# Designing a minibinder for a Loktanella SH3 domain-containing protein

Target: MTGRACMTRRWRAVAATCVIWVTACPAVAQSATDLSVRDQFQQAFAALSQGDSVTAQRGYTNLMRTQDLGADLLDAAQRGLIAAQLMQLDRLVADNGPQGAAVAALVNEILIQMAMPDSALTAPQRRAIAARLPGVADAPMIARYRVRVVVASVRALPSSAQDSARVGRAPEGAVLDVVAIVPGREPGYDWARLAGGQGYVRIDLLVPLE

Starting binder: MSEEEKEKEGIKILKELLEELEEIRKNFDKESPETIKKKLFAILYKIPQIYFSLEKLSPEVRRLLKEAHDRATDLYFA

In silico complex, binder last:
Amino acid sequence: MTGRACMTRRWRAVAATCVIWVTACPAVAQSATDLSVRDQFQQAFAALSQGDSVTAQRGYTNLMRTQDLGADLLDAAQRGLIAAQLMQLDRLVADNGPQGAAVAALVNEILIQMAMPDSALTAPQRRAIAARLPGVADAPMIARYRVRVVVASVRALPSSAQDSARVGRAPEGAVLDVVAIVPGREPGYDWARLAGGQGYVRIDLLVPLE
Amino acid sequence: MSEEEKEKEGIKILKELLEELEEIRKNFDKESPETIKKKLFAILYKIPQIYFSLEKLSPEVRRLLKEAHDRATDLYFA
Repeated sequence: MTGRACMTRRWRAVAATCVIWVTACPAVAQSATDLSVRDQFQQAFAALSQGDSVTAQRGYTNLMRTQDLGADLLDAAQRGLIAAQLMQLDRLVADNGPQGAAVAALVNEILIQMAMPDSALTAPQRRAIAARLPGVADAPMIARYRVRVVVASVRALPSSAQDSARVGRAPEGAVLDVVAIVPGREPGYDWARLAGGQGYVRIDLLVPLE
Repeated sequence: MSEEEKEKEGIKILKELLEELEEIRKNFDKESPETIKKKLFAILYKIPQIYFSLEKLSPEVRRLLKEAHDRATDLYFA
């Protein structure tokens, strides 16, 4: 296995370099919020690699809330968060089946992450992640709709409340692929769930295309 | 170490990671999911550490870092 021997030498050099930089960090603080950003990434990754998806989610969420983290590190934290959420989702599906309330809640949290306007995930990457989500991956398109208002907000949840982030805008005449019509969290409106985990639009802002 | 020498080492490390990612991609269906995940975790761990090791990211280093990060992400979620 000649390739294995070459990779072993290269891995040792790369690993030694990374370990040296990591071990230069200050001593561990008393809580995750007191740690340097480098240490917080290390601790979140350690949790993820050990299968502790809850601790990993908390760690990456805290990193994403860090002031002035920078776009590259924010991207890294978001990808880590989604990896931890998918790990937790697999566990919840194994324990509760794909249709339990905890599974549905976590699926919605993952959809929110992918729909954030400042996400660096590509459309193919979002599709690959959505393909792993129960109830999202296999939803056939039920119809195409056209936006009938000047602009329709695309929301993370089927709700206009503050906790349902605006994740996009669809201009008048835009054609949307709809995979479900669901009741809103507030009475009075049903919402169109868009294909590919793109979010929700109030159905009264749309007209069916043929 | 000079800034130029740091950049050259960063580029070297990133090119080595890209070579490893290509090997993982080629062997994706031939190795266990556990082995693939372990290799990808090692790479994903290094991505932010490379960012922390450089005072300033040149355009070349940023491009290679983004490419390695995207390819690792694609394989991890495949």

Every structure here was predicted and every binding outcome inferred from those predictions, with nothing measured.

## Helices 2 and 3 of the binder

The first candidate carried H69F in helix 3, where histidine lay against the target's D75, A76 and R79. Predicted affinity increased, making this the parent. The binder shifted, but phenylalanine kept the same neighbors, probably giving A76 and the aliphatic stretch of R79 a more hydrophobic partner.

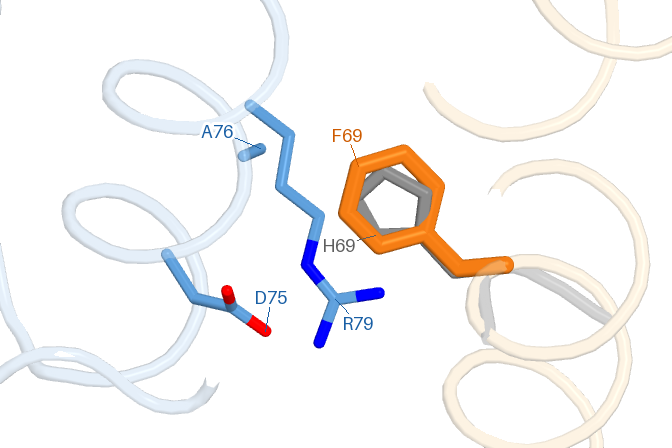
H69F near target D75, A76 and R79, old binder overlaid on the new pose, with the old side chain gray, the new one orange and target residues blue. In every panel, a dashed line is a polar contact in that particular model; the text goes by what most predictions agree on, which may be fewer bonds.

Next came Y45E in helix 2 and Y76L in helix 3, replacing tyrosines that touched target F45 and A83, respectively. This candidate was expected to be a much stronger binder and became the parent. E45 still met target F45, while L76 only grazed target A83 and R132. Shedding bulk may have let the helices reseat, but neither replacement was tried alone.

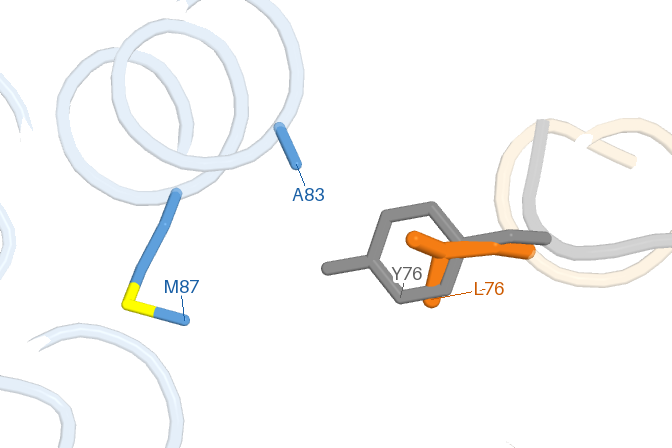
Y76L with target A83 and M87.

P48M replaced a helix 2 proline that had no consistent target contact in the parent. Predicted affinity rose sharply, and the replacement was carried forward. Methionine reached target F41, Q42 and F45, and the binder's F52 formed a backbone hydrogen bond with target R38. The flexible side chain likely filled space beside the aromatic rings, and removing proline may also have steadied the helix.

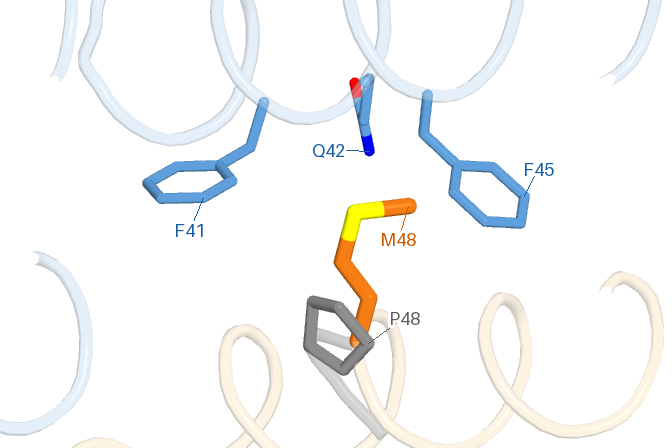
P48M with target F41, Q42 and F45.

## The patch around target F45

F41D and M48L came together. The binder's F41 had rested on target F45, L48 and S49, and its M48 on target F41, Q42 and F45. Predicted affinity fell steeply, so the parent stayed. Aspartate hardly reached the target, and leucine kept only target F41. A charge beside nonpolar residues and a shorter reach could both have hurt.

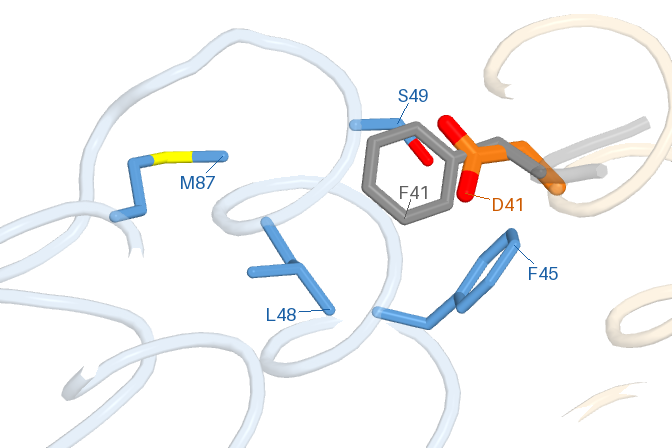
F41D with target F45, L48, S49 and M87.

Another candidate changed the same two residues through F41V and M48H. It was expected to be a far weaker binder. Valine lost target F45, while histidine touched target F41, F45 and A76 but not Q42. The smaller, more polar pair probably covered the patch less well.

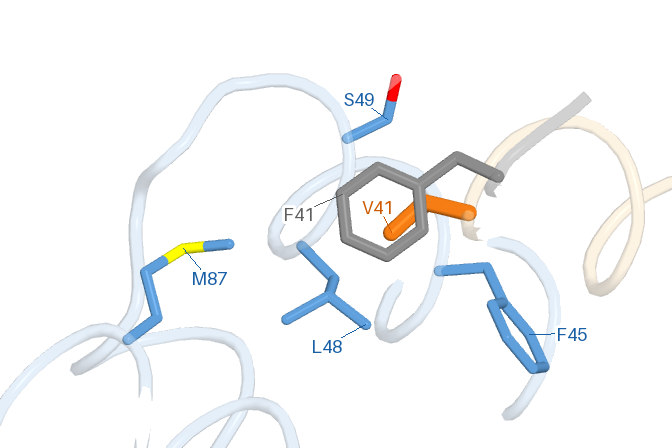
F41V with target F45, L48, S49 and M87.

## The binder's F52 and F77

F52W and F77W enlarged two aromatics. F52, in helix 2, had contacted target V37, R38, F41 and L73, and F77, ending helix 3, had nestled among target R79, I82, A83, L86, Q125 and I129. A large drop in predicted affinity followed. W52 lost target F41, and W77 gained L121 but lost A83, L86 and Q125. The binder moved, suggesting that at least one ring was too big.

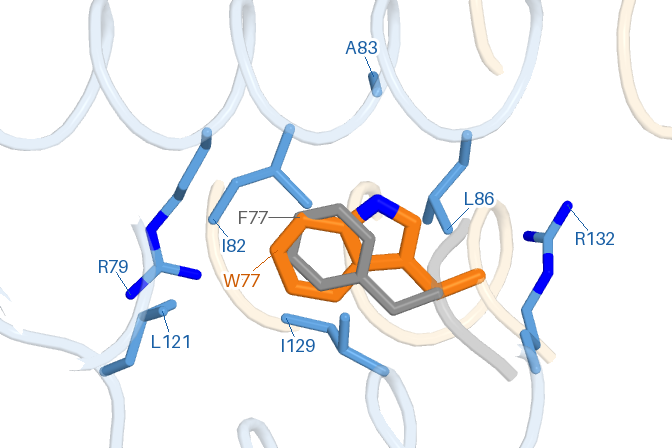
F77W with target R79, I82, A83, L86, L121, I129 and R132.

L57T, in a loop that just brushed target D72, was paired with F77Q at that same cluster. Predicted affinity decreased greatly. No reliable bound arrangement emerged, leaving no contacts to interpret. Losing the ring at 77 is a plausible cause, though L57T may have contributed.

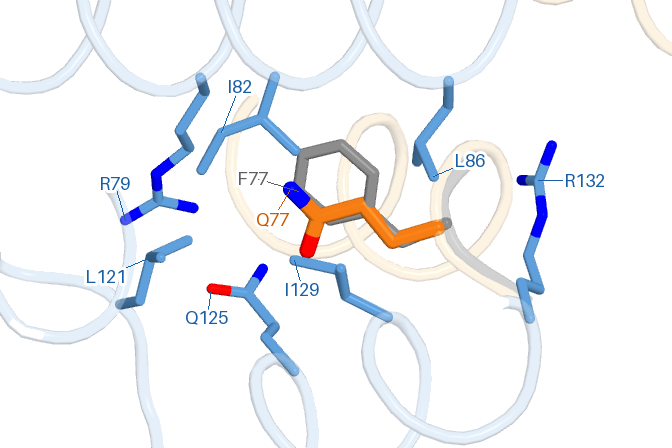
F77Q overlaid on the parent's pose, with target R79, I82, L86, L121, Q125, I129 and R132.

F77M then changed that phenylalanine alone. The candidate was expected to be a weaker binder. Methionine retained target I82, A83, L86 and I129 and gained a backbone hydrogen bond with R132, but lost R79 and Q125. Hydrophobicity alone apparently could not substitute for the ring's shape.

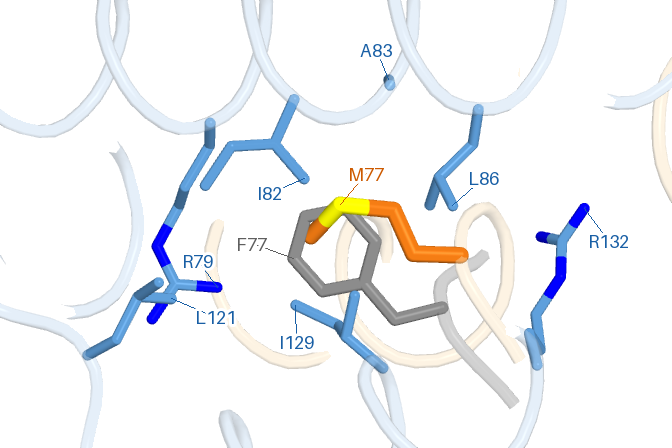
F77M with target R79, I82, A83, L86, L121, I129 and R132.

F52Y added a hydroxyl to the ring beside target V37, R38, F41 and L73, while L76F replaced a leucine that shared a backbone hydrogen bond with target R132. Predicted affinity decreased. Y52 kept only target R38, and F76 leaned on target A83. The hydroxyl may have suited the nonpolar site poorly, or the bulk at 76 may have displaced the binder.

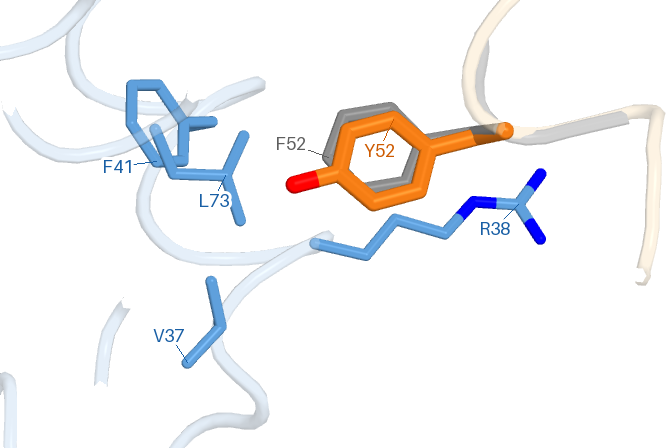
F52Y with target V37, R38, F41 and L73, old binder overlaid on the new pose.

L44I altered a helix 2 contact with target F45, and F52Q replaced that same ring at 52. This pair was expected to bind much more weakly. I44 still touched target F45, but Q52 left the hydrophobic site to hydrogen-bond with target D39, and the binder's M48 lost target F41 and Q42. The polar contact probably could not repay the lost packing, although isoleucine may share the blame.

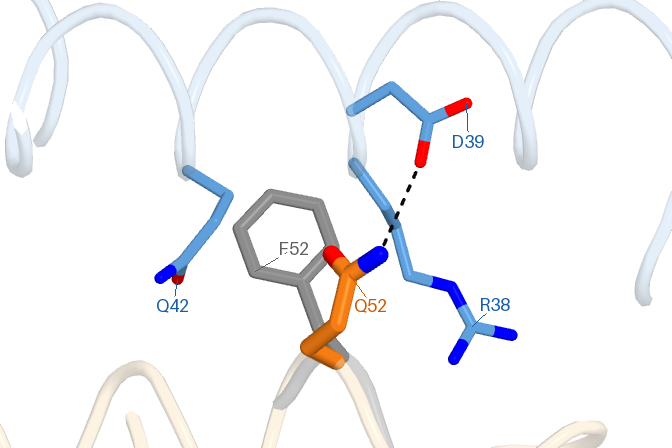
F52Q with target R38, D39 and Q42, old binder overlaid on the new pose.

## Along the face of helix 2

L44V, on its own, shortened the leucine against target F45. Predicted affinity dropped sharply. Valine preserved that contact, but the binder shifted, M48 lost target Q42, and F52 lost its hydrogen bond with target R38. Like isoleucine, valine branches next to the backbone, which may suit this helical position less well.

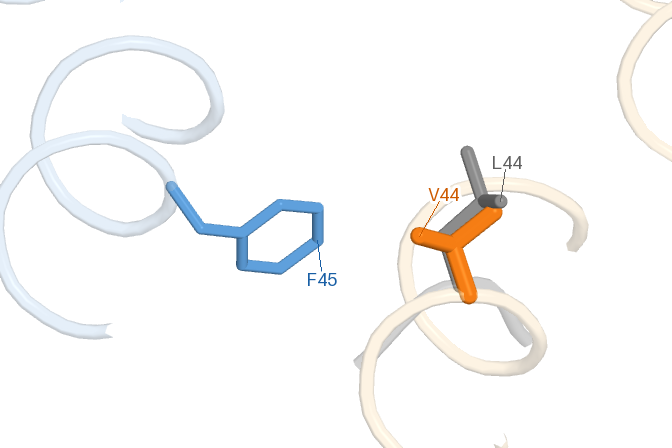
L44V with target F45.

F41M swapped the binder's ring against target F45, L48 and S49 for a flexible chain. Predicted affinity was essentially unchanged, and the parent was retained. Methionine reached the same residues, suggesting that nonpolar bulk mattered more here than aromaticity.

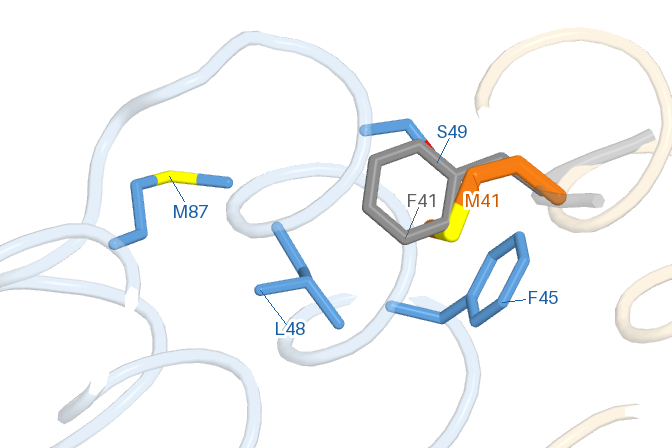
F41M with target F45, L48, S49 and M87.

F41Y was combined with L44V, changing two binder residues that flanked target F45. The result was expected to be a much weaker binder. Both kept their partners, but the binder's M48 traded target Q42 and F45 for A76. Since L44V alone had caused a large predicted loss, this said little about tyrosine.

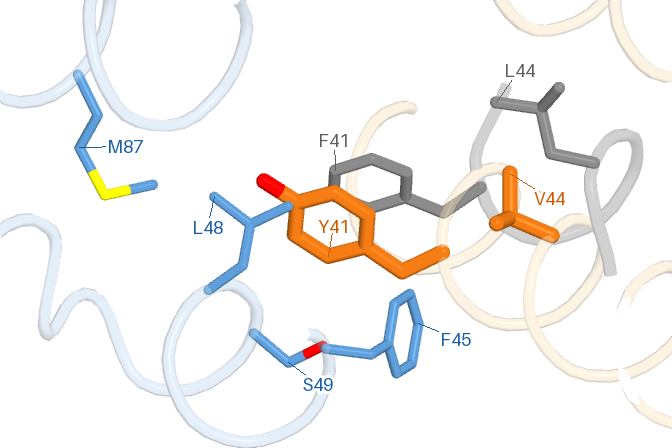
F41Y and L44V with target F45, L48, S49 and M87.

Y51V replaced a tyrosine lying across target D72 and L73. Predicted affinity decreased substantially. Valine only skimmed L73, and the neighboring binder residue F52 lost its hydrogen bond with target R38. Valine was probably too short to support this end of the helix.

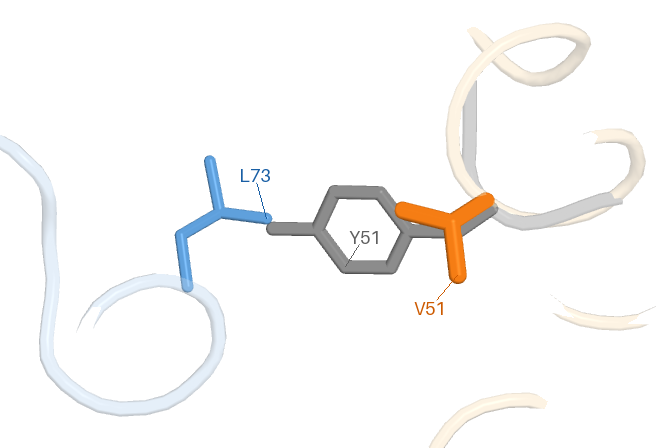
Y51V with target L73, old binder overlaid on the new pose.

## The polar side of helix 3

K66Y removed a positive charge near target R79, and D74S shortened a residue hydrogen-bonded to target Q125. The candidate was expected to be a far weaker binder. Y66 made only glancing contact with target D75, R79 and A120, while S74 kept the hydrogen bond. The binder shifted and lost some helix 2 contacts, but the local changes did not explain so large a decline.

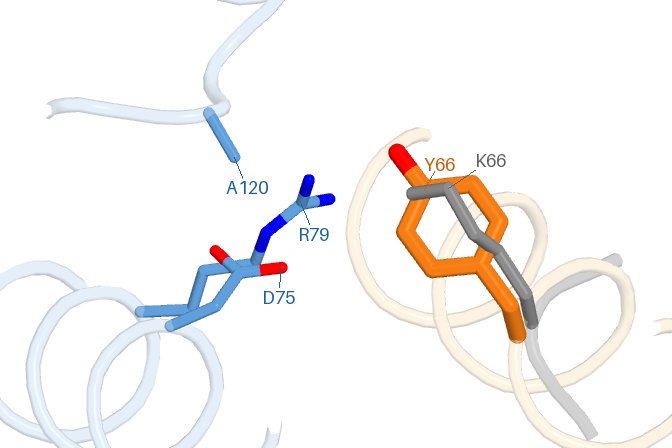
K66Y with target D75, R79 and A120.

F52H changed the ring among target V37, R38, F41 and L73, and T73S trimmed a threonine that lay against target R79 and hydrogen-bonded to R79 and Q125. Predicted affinity fell by a wide margin. H52 touched target R38 and Q42 and, like glutamine earlier, hydrogen-bonded to D39. S73 kept only its hydrogen bond to target R79. Lost nonpolar contact at either position could have been responsible.

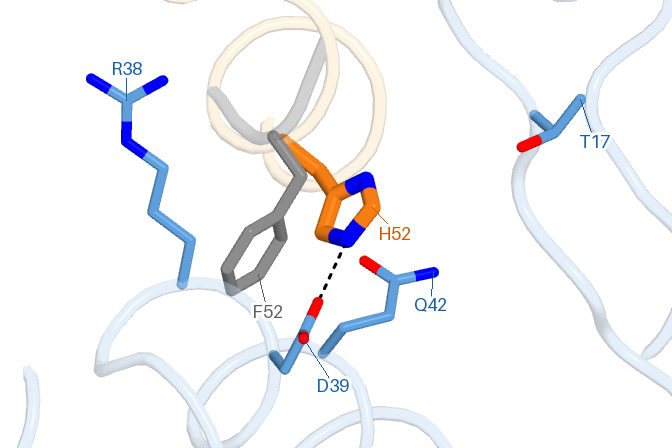
F52H with target T17, R38, D39 and Q42, old binder overlaid on the new pose.

## What the target wants from a binder

The best design carried H69F, Y45E, Y76L and P48M. It had a confidently predicted interface and was expected to be a much stronger binder than the starting design.

Final binder: MSEEEKEKEGIKILKELLEELEEIRKNFDKESPETIKKKLFAILEKIMQIYFSLEKLSPEVRRLLKEAFDRATDLLFA

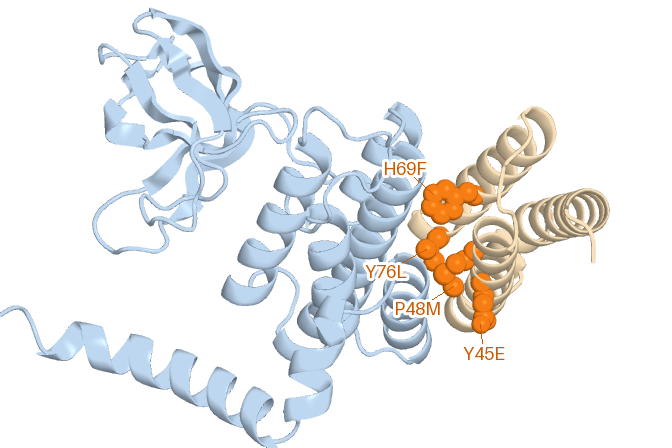
The final complex, with the target pale blue, the binder pale orange and side chains that differ from the start as orange spheres.

On binder helix 2, the predictions favored covering the target's F41 and F45 with substantial nonpolar side chains: phenylalanine or methionine at 41, leucine at 44 and methionine at 48. Y51 supplied the reach to target D72 and L73. Phenylalanine suited 52, beside target V37, R38, F41 and L73, although every alternative there came with a second replacement.

On helix 3, they favored phenylalanine at 69, against target A76 and R79, and at 77, among target I82, A83, L86 and I129. E45 and L76 were favored as a pair. The best design also kept salt bridges from R62 to target D72 and from D70 to target R79, with T73 and D74 hydrogen-bonding to target Q125.

The predictions argued against proline at 48, valine at 44 or 51, and methionine at 77. More tentatively, they disfavored small or charged residues at 41, and polar or oversized ones at 52 and 77.